# Nanobody mutants against the minor tail protein

The target was the minor tail protein.

Target sequence: MTVAYRLVGVDGSEWDLSDPASPVRLVSDPEGTDGPPRDAAWQENVNQGGSYYKGQQDKQNVVKMRLRFGGGRGFTADECVDAAAGFRRALGTGRDLAEFHVVDEEEQSDRWQWVRCLGYEGPSLARLRAVQYVGDTQVSLTSDSSYWSSDPLDQTWMSGNLTGHTITNAGDLAAWPQWEITGPTTSLKIGLGTDAVAIANLGPTDVLVVDTDPTCPRVHVNGDDAWAGAIGRQSWRVPAPAGESIAVSITGAAARARLVLPQQHWASIR

Starting nanobody, numbered sequentially along the chain: QVQLQESGGGLVQAGGSLRLSCAASGSSDSLNRVGWYRQAPGKQREFVAISRYGQYPYAGSVKGRFTISRDNAKNTVYLQMNSLEPEDTAVYYCNVRRRRTSYWGQGTQVTVSA

Modelled complex:
């Protein structure tokens, strides 16, 4: 079984840290791939030993890596130095997001987290130039989340076929759909289950994009913020429940409706 | 293989708007991860916006001003850029990433004058 670890840098550069031909490679498997850290809350028992469990919280994930720079046949000194400098740029300063991927080739899965590198001491470039090898450099990547993302559910329905649909969330967490609606529309309402939001009519060249996630909701028409005009004070209240099916609620008319459901998991692989 | 062509760049005064388009052609019928990056003269290429299945990270400097969207029927990704500032001057690149392969466009120049 082959599991590969990859970084997509803040600059869009791509690094296969499991490729033996890469000038930047993992020394060993990274830490932080087996579900989120958890804090438990306890209350100490009165008049006897032990504690009473009060609950727990899933915390931000941290991926920890140990990396080797150079150290293979065919790397020139300039190639090693360029790779180390390029990798430093790919990690960024923590202000922008990188992606950390765990790819299982046998299961054909790719799960990732958005990550930031908030501190980095890279290899000595002078030493790397001189001997084309520096091992055991540590990198910590702090995730914006506790959970891993996989390929979403992505369904498109055309005019005349907007009703009677069901979706299934294969993830471990409830998920909020994104909608992409192509006009023209007439008396359109969209949502999940019994939850439905009325959409102001769209013209034939209009494209509505909606993100129903209450922590970062968006309603845009042709790229412009359209919240008040499109939906007024309405909001969606029903996500797709984890591991379950739910009816798609579309009433009225639209030329095209696309539903995209992000899927999130506790762990990087099954 | 996927071929990408950006368009919609140009010269605009500060406070103006532009809409960039990235048309994809080839065998791809799905745009799983689509992103915009930019590179100003003498600077490192930087992240602008990514659309990935209900997740829309934006660079802090463009959040609230830029919006990524797509039309899968036309295999096209858009970047709506409002309230442009001179600091937004750069070559803008479209990127489509699949599992192990990235595709990049040639870039389109955006110039914002004071």
């Amino acid at each position: 079984m082959t599991v590969a670890y990859r970084l997509v840098g803040v600059d869009g550069s791509e690094w296969d840290l499991s490729d033996p031909a890469s000038p930047v490679r993992l020394v060993s498997d990274p830490e932080g791939t087996d579900g989120p850290p958890r804090d438990a809350a306890w209350q100490e028992n009165v008049n006897q030993g032990g504690s009473y469990y009060k609950g727990q919280q899933d915390k931000q994930n941290v991926v920890k890596m140990r990396l080797r720079f150079g150290g293979g046949r065919g790397f020139t000194a300039d190639e090693c130095v360029d790779a180390a400098a390029g990798f430093r740029r790919a990690l960024g300063t923590g202000r922008d997001l990188a992606e950390f991927h765990v790819v299982d080739e046998e299961e054909q899965s790719d799960r990732w987290q958005w990550v930031r590198c908030l501190g980095y001491e890279g290899p000595s470039l002078a030493r790397l130039r001189a001997v084309q090898y520096v091992g055991d450099t540590q990198v910590s990547l702090t995730s914006d989340s506790s959970y891993w993302s996989s390929d979403p559910l992505d369904q498109t329905w055309m005019s005349g076929n907007l009703t009677g649909h069901t979706i299934t969330n294969a993830g471990d967490l409830a998920a909020w759909p994104q909608w992409e609606i192509t006009g023209p529309t007439t008396s359109l309402k969209i949502g999940l289950g019994t939850d439905a939001v009325a959409i102001a009519n769209l013209g034939p060249t209009d494209v509505l994009v909606v993100d129903t996630d209450p922590t970062c909701p968006r309603v845009h028409v042709n790229g412009d913020d359209a919240w008040a005009g499109a939906i007024g004070r309405q909001s969606w209240r029903v996500p797709a429940p984890a591991g379950e099916s739910i009816a798609v609620s579309i009433t009225g008319a639209a030329a095209r409706a696309r539903l995209v459901l992000p899927q999130q998991h506790w762990a990087s692989i099954r | 293989q996927v071929q990408l062509q950006e368009s919609g760049g140009g010269l605009v005064q500060a406070g103006g708007s532009l809409r960039l388009s990235c048309a994809a052609s080839g065998s791809s019928d799905s745009l799983n991860r689509v992103g915009w990056y930019r590179q100003a003269p003498g600077k490192q290429r930087e992240f602008v916006a990514i659309s990935r299945y209900g997740q829309y990270p934006y660079a802090g400097s463009v959040k609230g001003r830029f919006t990524i969207s797509r039309d899968n029927a036309k295999n096209t990704v858009y970047l709506q850029m409002n309230s442009l500032e001179p600091e937004d001057t750069a070559v803008y690149y479209c990127n489509v990433r699949r599992r192990r392969t990235s595709y990049w466009g040639q870039g389109t120049q955006v110039t914002v004058s004071a």

All structures and binding outcomes here were computed predictions, and none was measured experimentally.

## 1. R33K, Y53S and Y58P

In the starting nanobody, CDR1 residue R33 formed a salt bridge with target E99. In CDR2, Y53 lay against target P152 and V260, while Y58 made no lasting contact.

This mutant was predicted to be much the weaker binder, so the starting design remained the current lead. It could not be placed reliably on the target. A shorter cation, a lost aromatic ring or proline's backbone constraint could each have contributed.

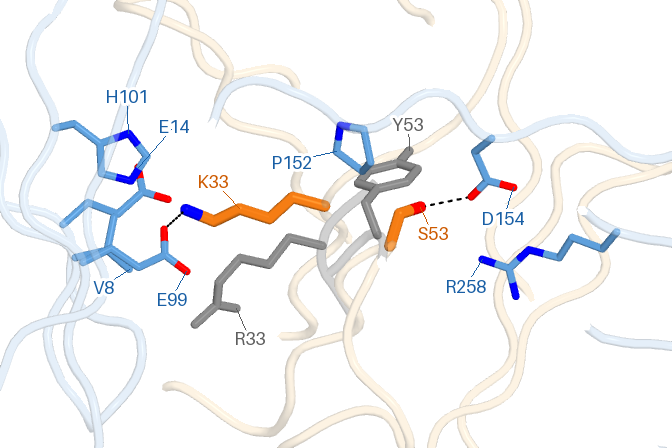
Y53S and R33K near target E99 and P152, with old side chains in gray, new ones in orange and target residues in blue. Only one of the repeated predictions is pictured each time, with dashes for its possible hydrogen bonds; the text follows the consensus of the predictions, so the two can differ.

## 2. G54L

The nanobody's G54, in CDR2, hydrogen-bonded through its backbone to target Q178.

Carrying G54L, the binder was expected to attach about as firmly as the current lead, and the mutation was not kept. Leucine rested against target Q178 and V260, and its backbone bonded to target R218. Elsewhere, binder Q44 lost target D11, and binder Q55 lost its hydrogen bond to target W114. Gains and losses may have cancelled.

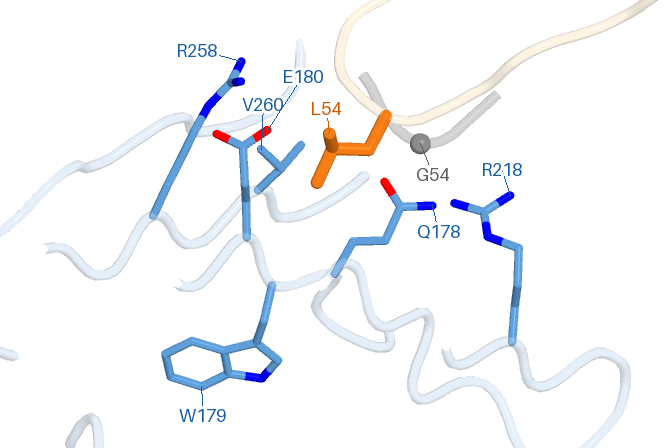
G54L near target Q178, R218 and V260, with the earlier binder overlaid on the mutant's pose.

## 3. Q55R

CDR2 residue Q55 leaned on target W114 and hydrogen-bonded to it.

The Q55R mutant was modelled as binding far less avidly than the current lead and was dropped. Its position on the target was uncertain. The longer, charged arginine perhaps could not reproduce glutamine's fit with the rest of this loop unchanged.

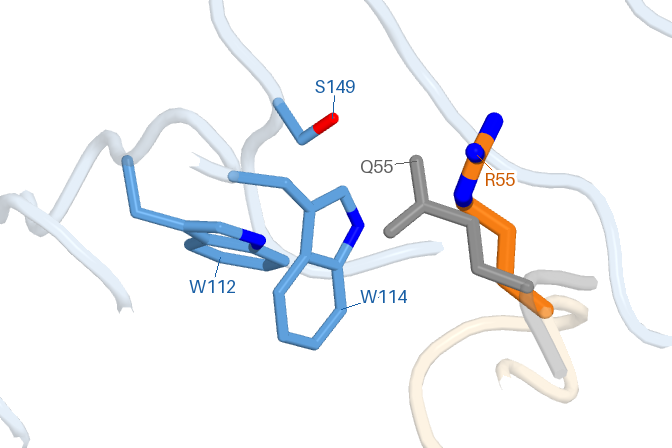
Q55R near target W112 and W114, with the mutant overlaid on the earlier pose.

## 4. P57I

P57, also in CDR2, sat against target L97 and W114.

For this mutant, predicted affinity fell sharply, leaving the current lead in place. No dependable binding mode emerged. Isoleucine kept the hydrophobic character, so the difficulty may have been its shape, or the loss of proline's rigidity, in this version of the loop.

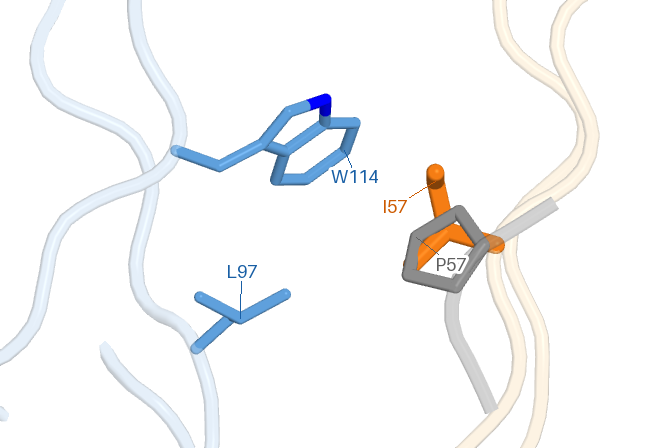
P57I beside target L97 and W114.

## 5. R99T

In CDR3, the nanobody's R99 hydrogen-bonded to the backbone of target Q108.

The mutant's computed affinity was much lower than the current lead's, and it was set aside. Its pose was unresolved. Threonine was probably too short to reach the backbone that arginine had engaged.

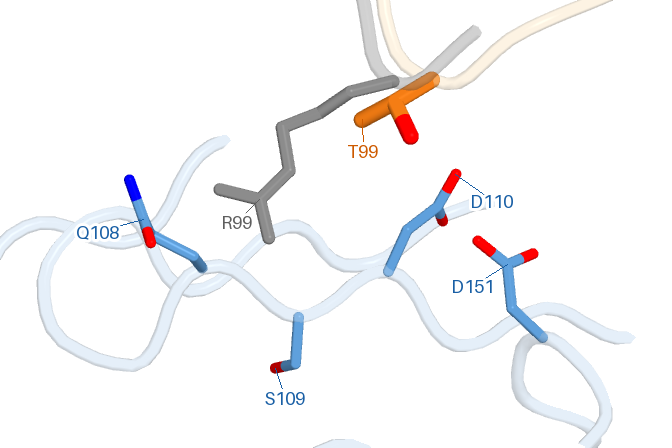
R99T near target Q108, S109 and D110.

## 6. Q55R, Y56G and Y58I

These mutations all lay in CDR2. Q55 had engaged target W114, Y56 had only grazed target Q178, and Y58 had no persistent partner.

Built from the current lead, this mutant was predicted to be the weaker binder and was not retained. It had no trustworthy pose. Q55R had already been unfavorable alone, and replacing the two tyrosines did not restore the lead's predicted binding.

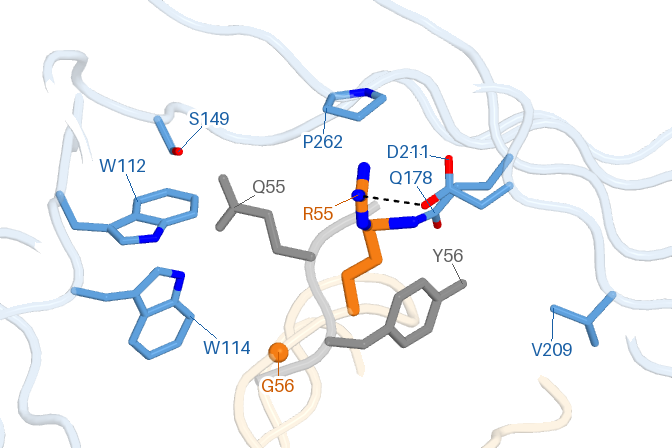
Q55R and Y56G near target W114 and Q178.

## 7. R97T

CDR3 residue R97 formed a salt bridge with target E14 and lay across target V8 and H101, although it also approached the like-charged target R6.

With R97T, the binder was expected to attach less firmly, so the current lead stood. The complex was poorly defined. Losing the salt bridge and the long side chain's packing probably outweighed any relief from repulsion.

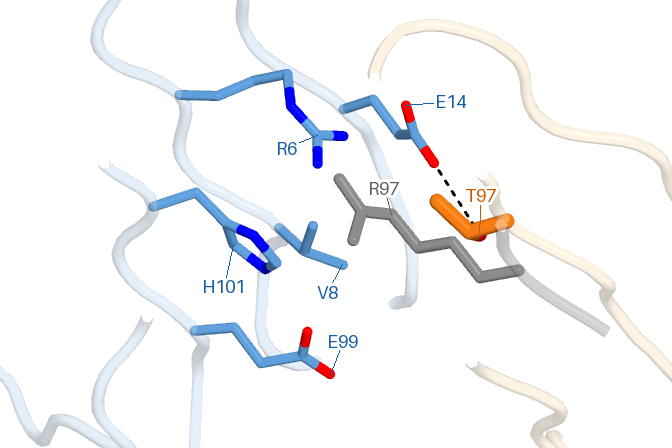
R97T among target R6, V8, E14 and H101.

## 8. I50R, R52K and R97S

In CDR2, I50 touched target W114, while R52 paired with target E99 and lay against target W112 and W114. In CDR3, R97 contacted target E14, V8 and H101.

The mutant was predicted to bind far less avidly than the current lead and was discarded. No credible placement was found. Shortening R97 may have hurt again, as may putting a charge at hydrophobic position 50, but the effects could not be separated.

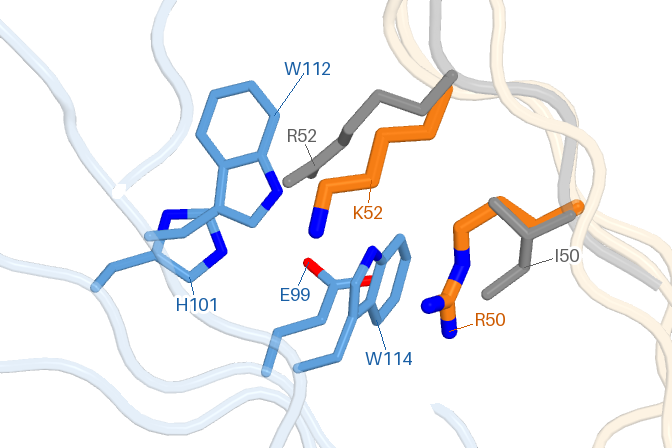
R52K and I50R near target E99, W112 and W114, with the mutant overlaid on the earlier pose.

## 9. R52E

This mutation reversed the charge of the nanobody's R52, which had bridged to target E99 and touched both W112 and W114.

Predicted affinity stayed roughly level, and the current lead was unchanged. Glutamate gave up the salt bridge but rested on target W112 and hydrogen-bonded to it. This suggested that position 52 did not need a positive charge if it still engaged that tryptophan.

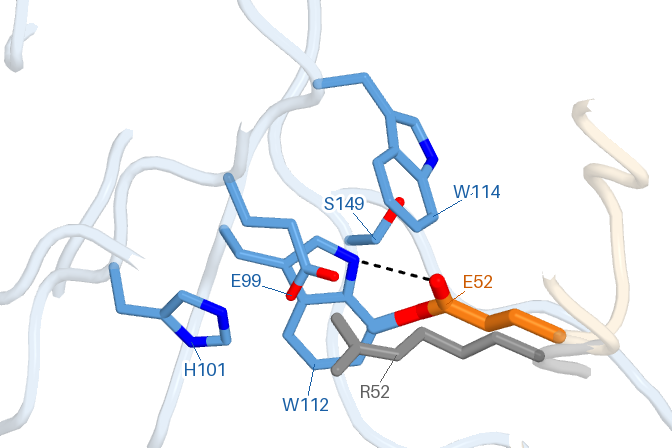
R52E near target E99, W112 and W114.

## 10. Y56L, Y58R and R99F

The two CDR2 tyrosines had little contact, with only Y56 brushing target Q178. CDR3 residue R99 bonded to the backbone of target Q108.

The mutant's modelled affinity was lower than the current lead's, and it was not pursued. Its orientation on the target remained unclear. Phenylalanine could not donate arginine's hydrogen bond, a plausible cost, although the CDR2 mutations may also have mattered.

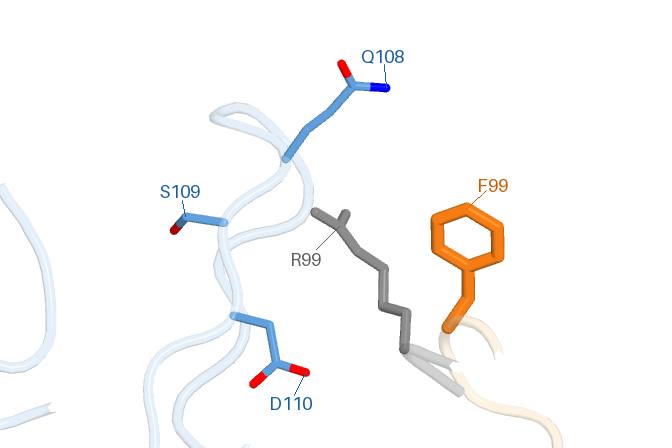
R99F near target Q108, S109 and D110, with the mutant overlaid on the earlier pose.

## 11. G54L, Q55R and P57I

This mutant combined three CDR2 mutations previously tried singly. G54 had bonded to target Q178, Q55 to target W114, and P57 had rested on target L97 and W114.

It was predicted to be much the stronger binder and became the current lead. The pose shifted. L54 nestled against target Q178, W179, E180 and V260, with a backbone hydrogen bond to R218, while R55 and I57 both lay on target W114. In CDR1, N32 gained a hydrogen bond to target R258, and R33 switched from target E99 to D151. Binder Q44 lost target D11.

Alone, one of these mutations had been neutral and two strongly unfavorable. The gain therefore seemed cooperative, perhaps because the shifted pose accommodated side chains that the original could not.

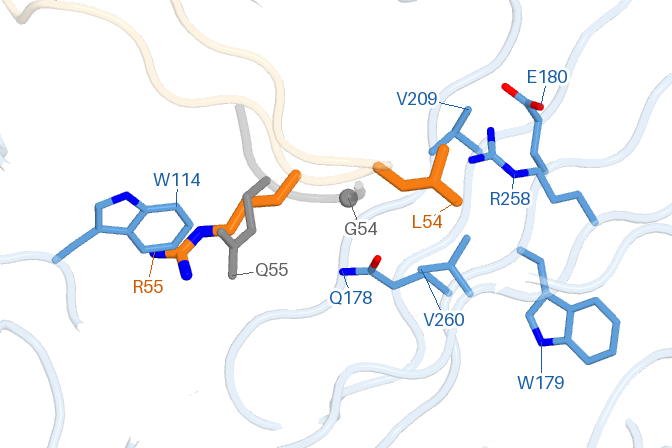
G54L and Q55R near target W114, Q178, W179 and V260, with the earlier binder overlaid on the mutant's pose.

## 12. R33G

In the current lead, CDR1 residue R33 formed a salt bridge with target D151.

Carrying R33G, the binder was expected to hold less firmly, and arginine was retained. Glycine made no stable contact. Binder R97 also lost its salt bridge to target E14, and binder R100 replaced it next to the like-charged target R6. Removing one charged anchor apparently disturbed CDR3 as well.

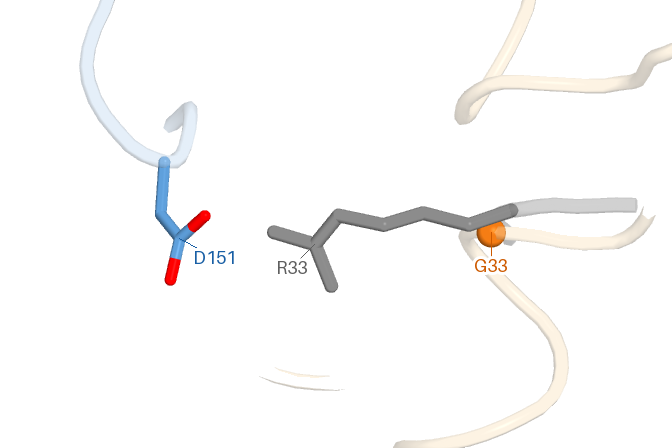
R33G beside target D151.

## 13. L54T, Y56V and I57V

In CDR2, L54 covered target Q178, W179, E180 and V260 and bonded to R218. Y56 skimmed target R218, and I57 touched target W114.

This mutant was modelled as binding far less avidly than the current lead and was dropped. It could not be positioned with confidence. The three smaller side chains may have underfilled the interface or, being beta-branched, altered the loop's shape.

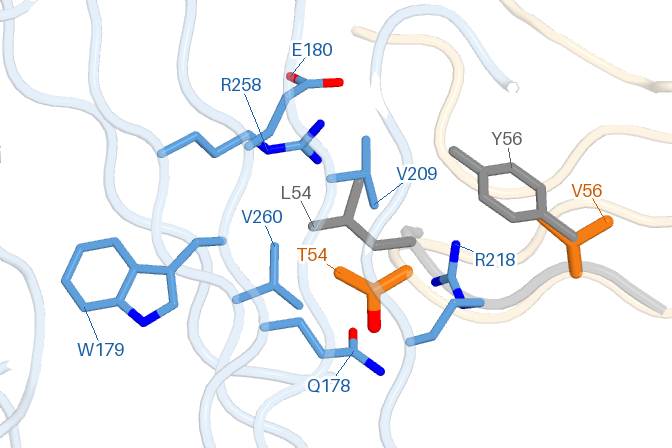
L54T and Y56V near target Q178, R218 and V260, with the mutant overlaid on the earlier pose.

## 14. L54P, R99T and T101V

L54 occupied the target patch around Q178 and V260. In CDR3, R99 touched target Q108 and bonded to its backbone, and also bonded through its own backbone to target R6. T101 made only glancing contact with target E14.

Predicted affinity fell steeply, so the current lead was kept. No reliable complex emerged. R99T had been unfavorable before, and proline may have distorted CDR2, but no single cause was isolated.

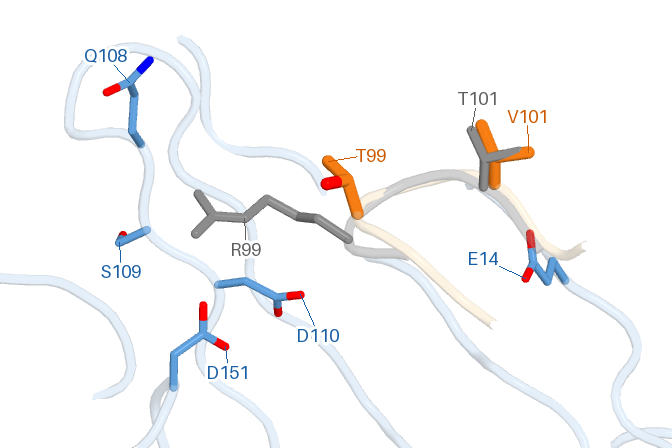
R99T and T101V near target E14 and Q108, with the mutant overlaid on the earlier pose.

## 15. R52Y

In the current lead, CDR2 residue R52 paired with target E99 and leaned on target W114.

The mutant's computed affinity was higher, and it became the current lead. Tyrosine settled against target W112 and P152, ring-shaped partners well suited to an aromatic side chain. Binder R33 returned from target D151 to E99, Q44 gained a hydrogen bond to target R89, and R100 reached target V103. The gain probably reflected added packing while R33 took over the salt bridge.

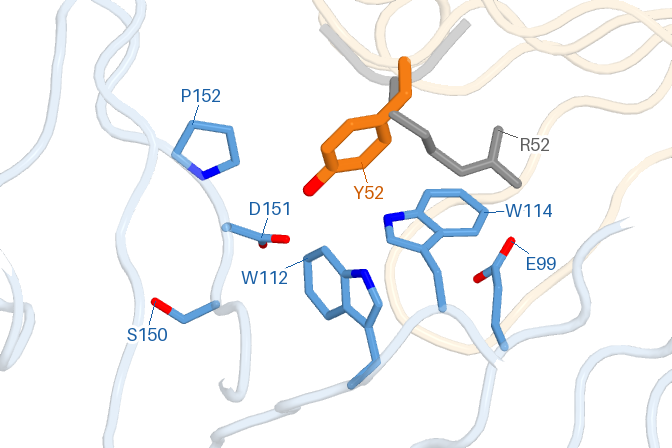
R52Y near target E99, W112 and P152.

## What the predictions favored

The best design carried R52Y, G54L, Q55R and P57I. It had a confidently modelled interface and was predicted to bind far better than the starting nanobody.

Final sequence: QVQLQESGGGLVQAGGSLRLSCAASGSSDSLNRVGWYRQAPGKQREFVAISYYLRYIYAGSVKGRFTISRDNAKNTVYLQMNSLEPEDTAVYYCNVRRRRTSYWGQGTQVTVSA

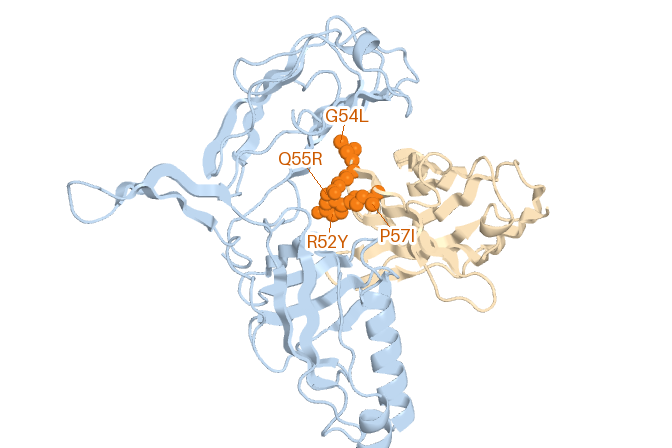
The final complex, with the target in pale blue, the binder in pale orange and the mutated side chains as orange spheres.

The predictions favored aromatic and hydrophobic side chains in CDR2: Y52 against target W112 and P152, Y53 against P152, D154 and V260, L54 against the Q178–E180 strand and V260, and I57 against L97 and W114. L54, R55 and I57 helped as a set, although R55 had no steady contact in the final model.

Long, positive side chains suited the target's acidic residues. Binder R33 and R97 both paired with target E99 in the final design, and R100 with target E105. Framework residues Y37, Q44, R45, F47 and W104 added contacts around target D11, G12, R89 and D96, but were never varied.

The predictions argued against shortening binder R33 or R97, shrinking positions 54, 56 and 57 together, or introducing Q55R or P57I alone. Every mutant that replaced binder R99 also fared worse, so the predictions favored keeping that arginine even though its contacts did not persist in the final model.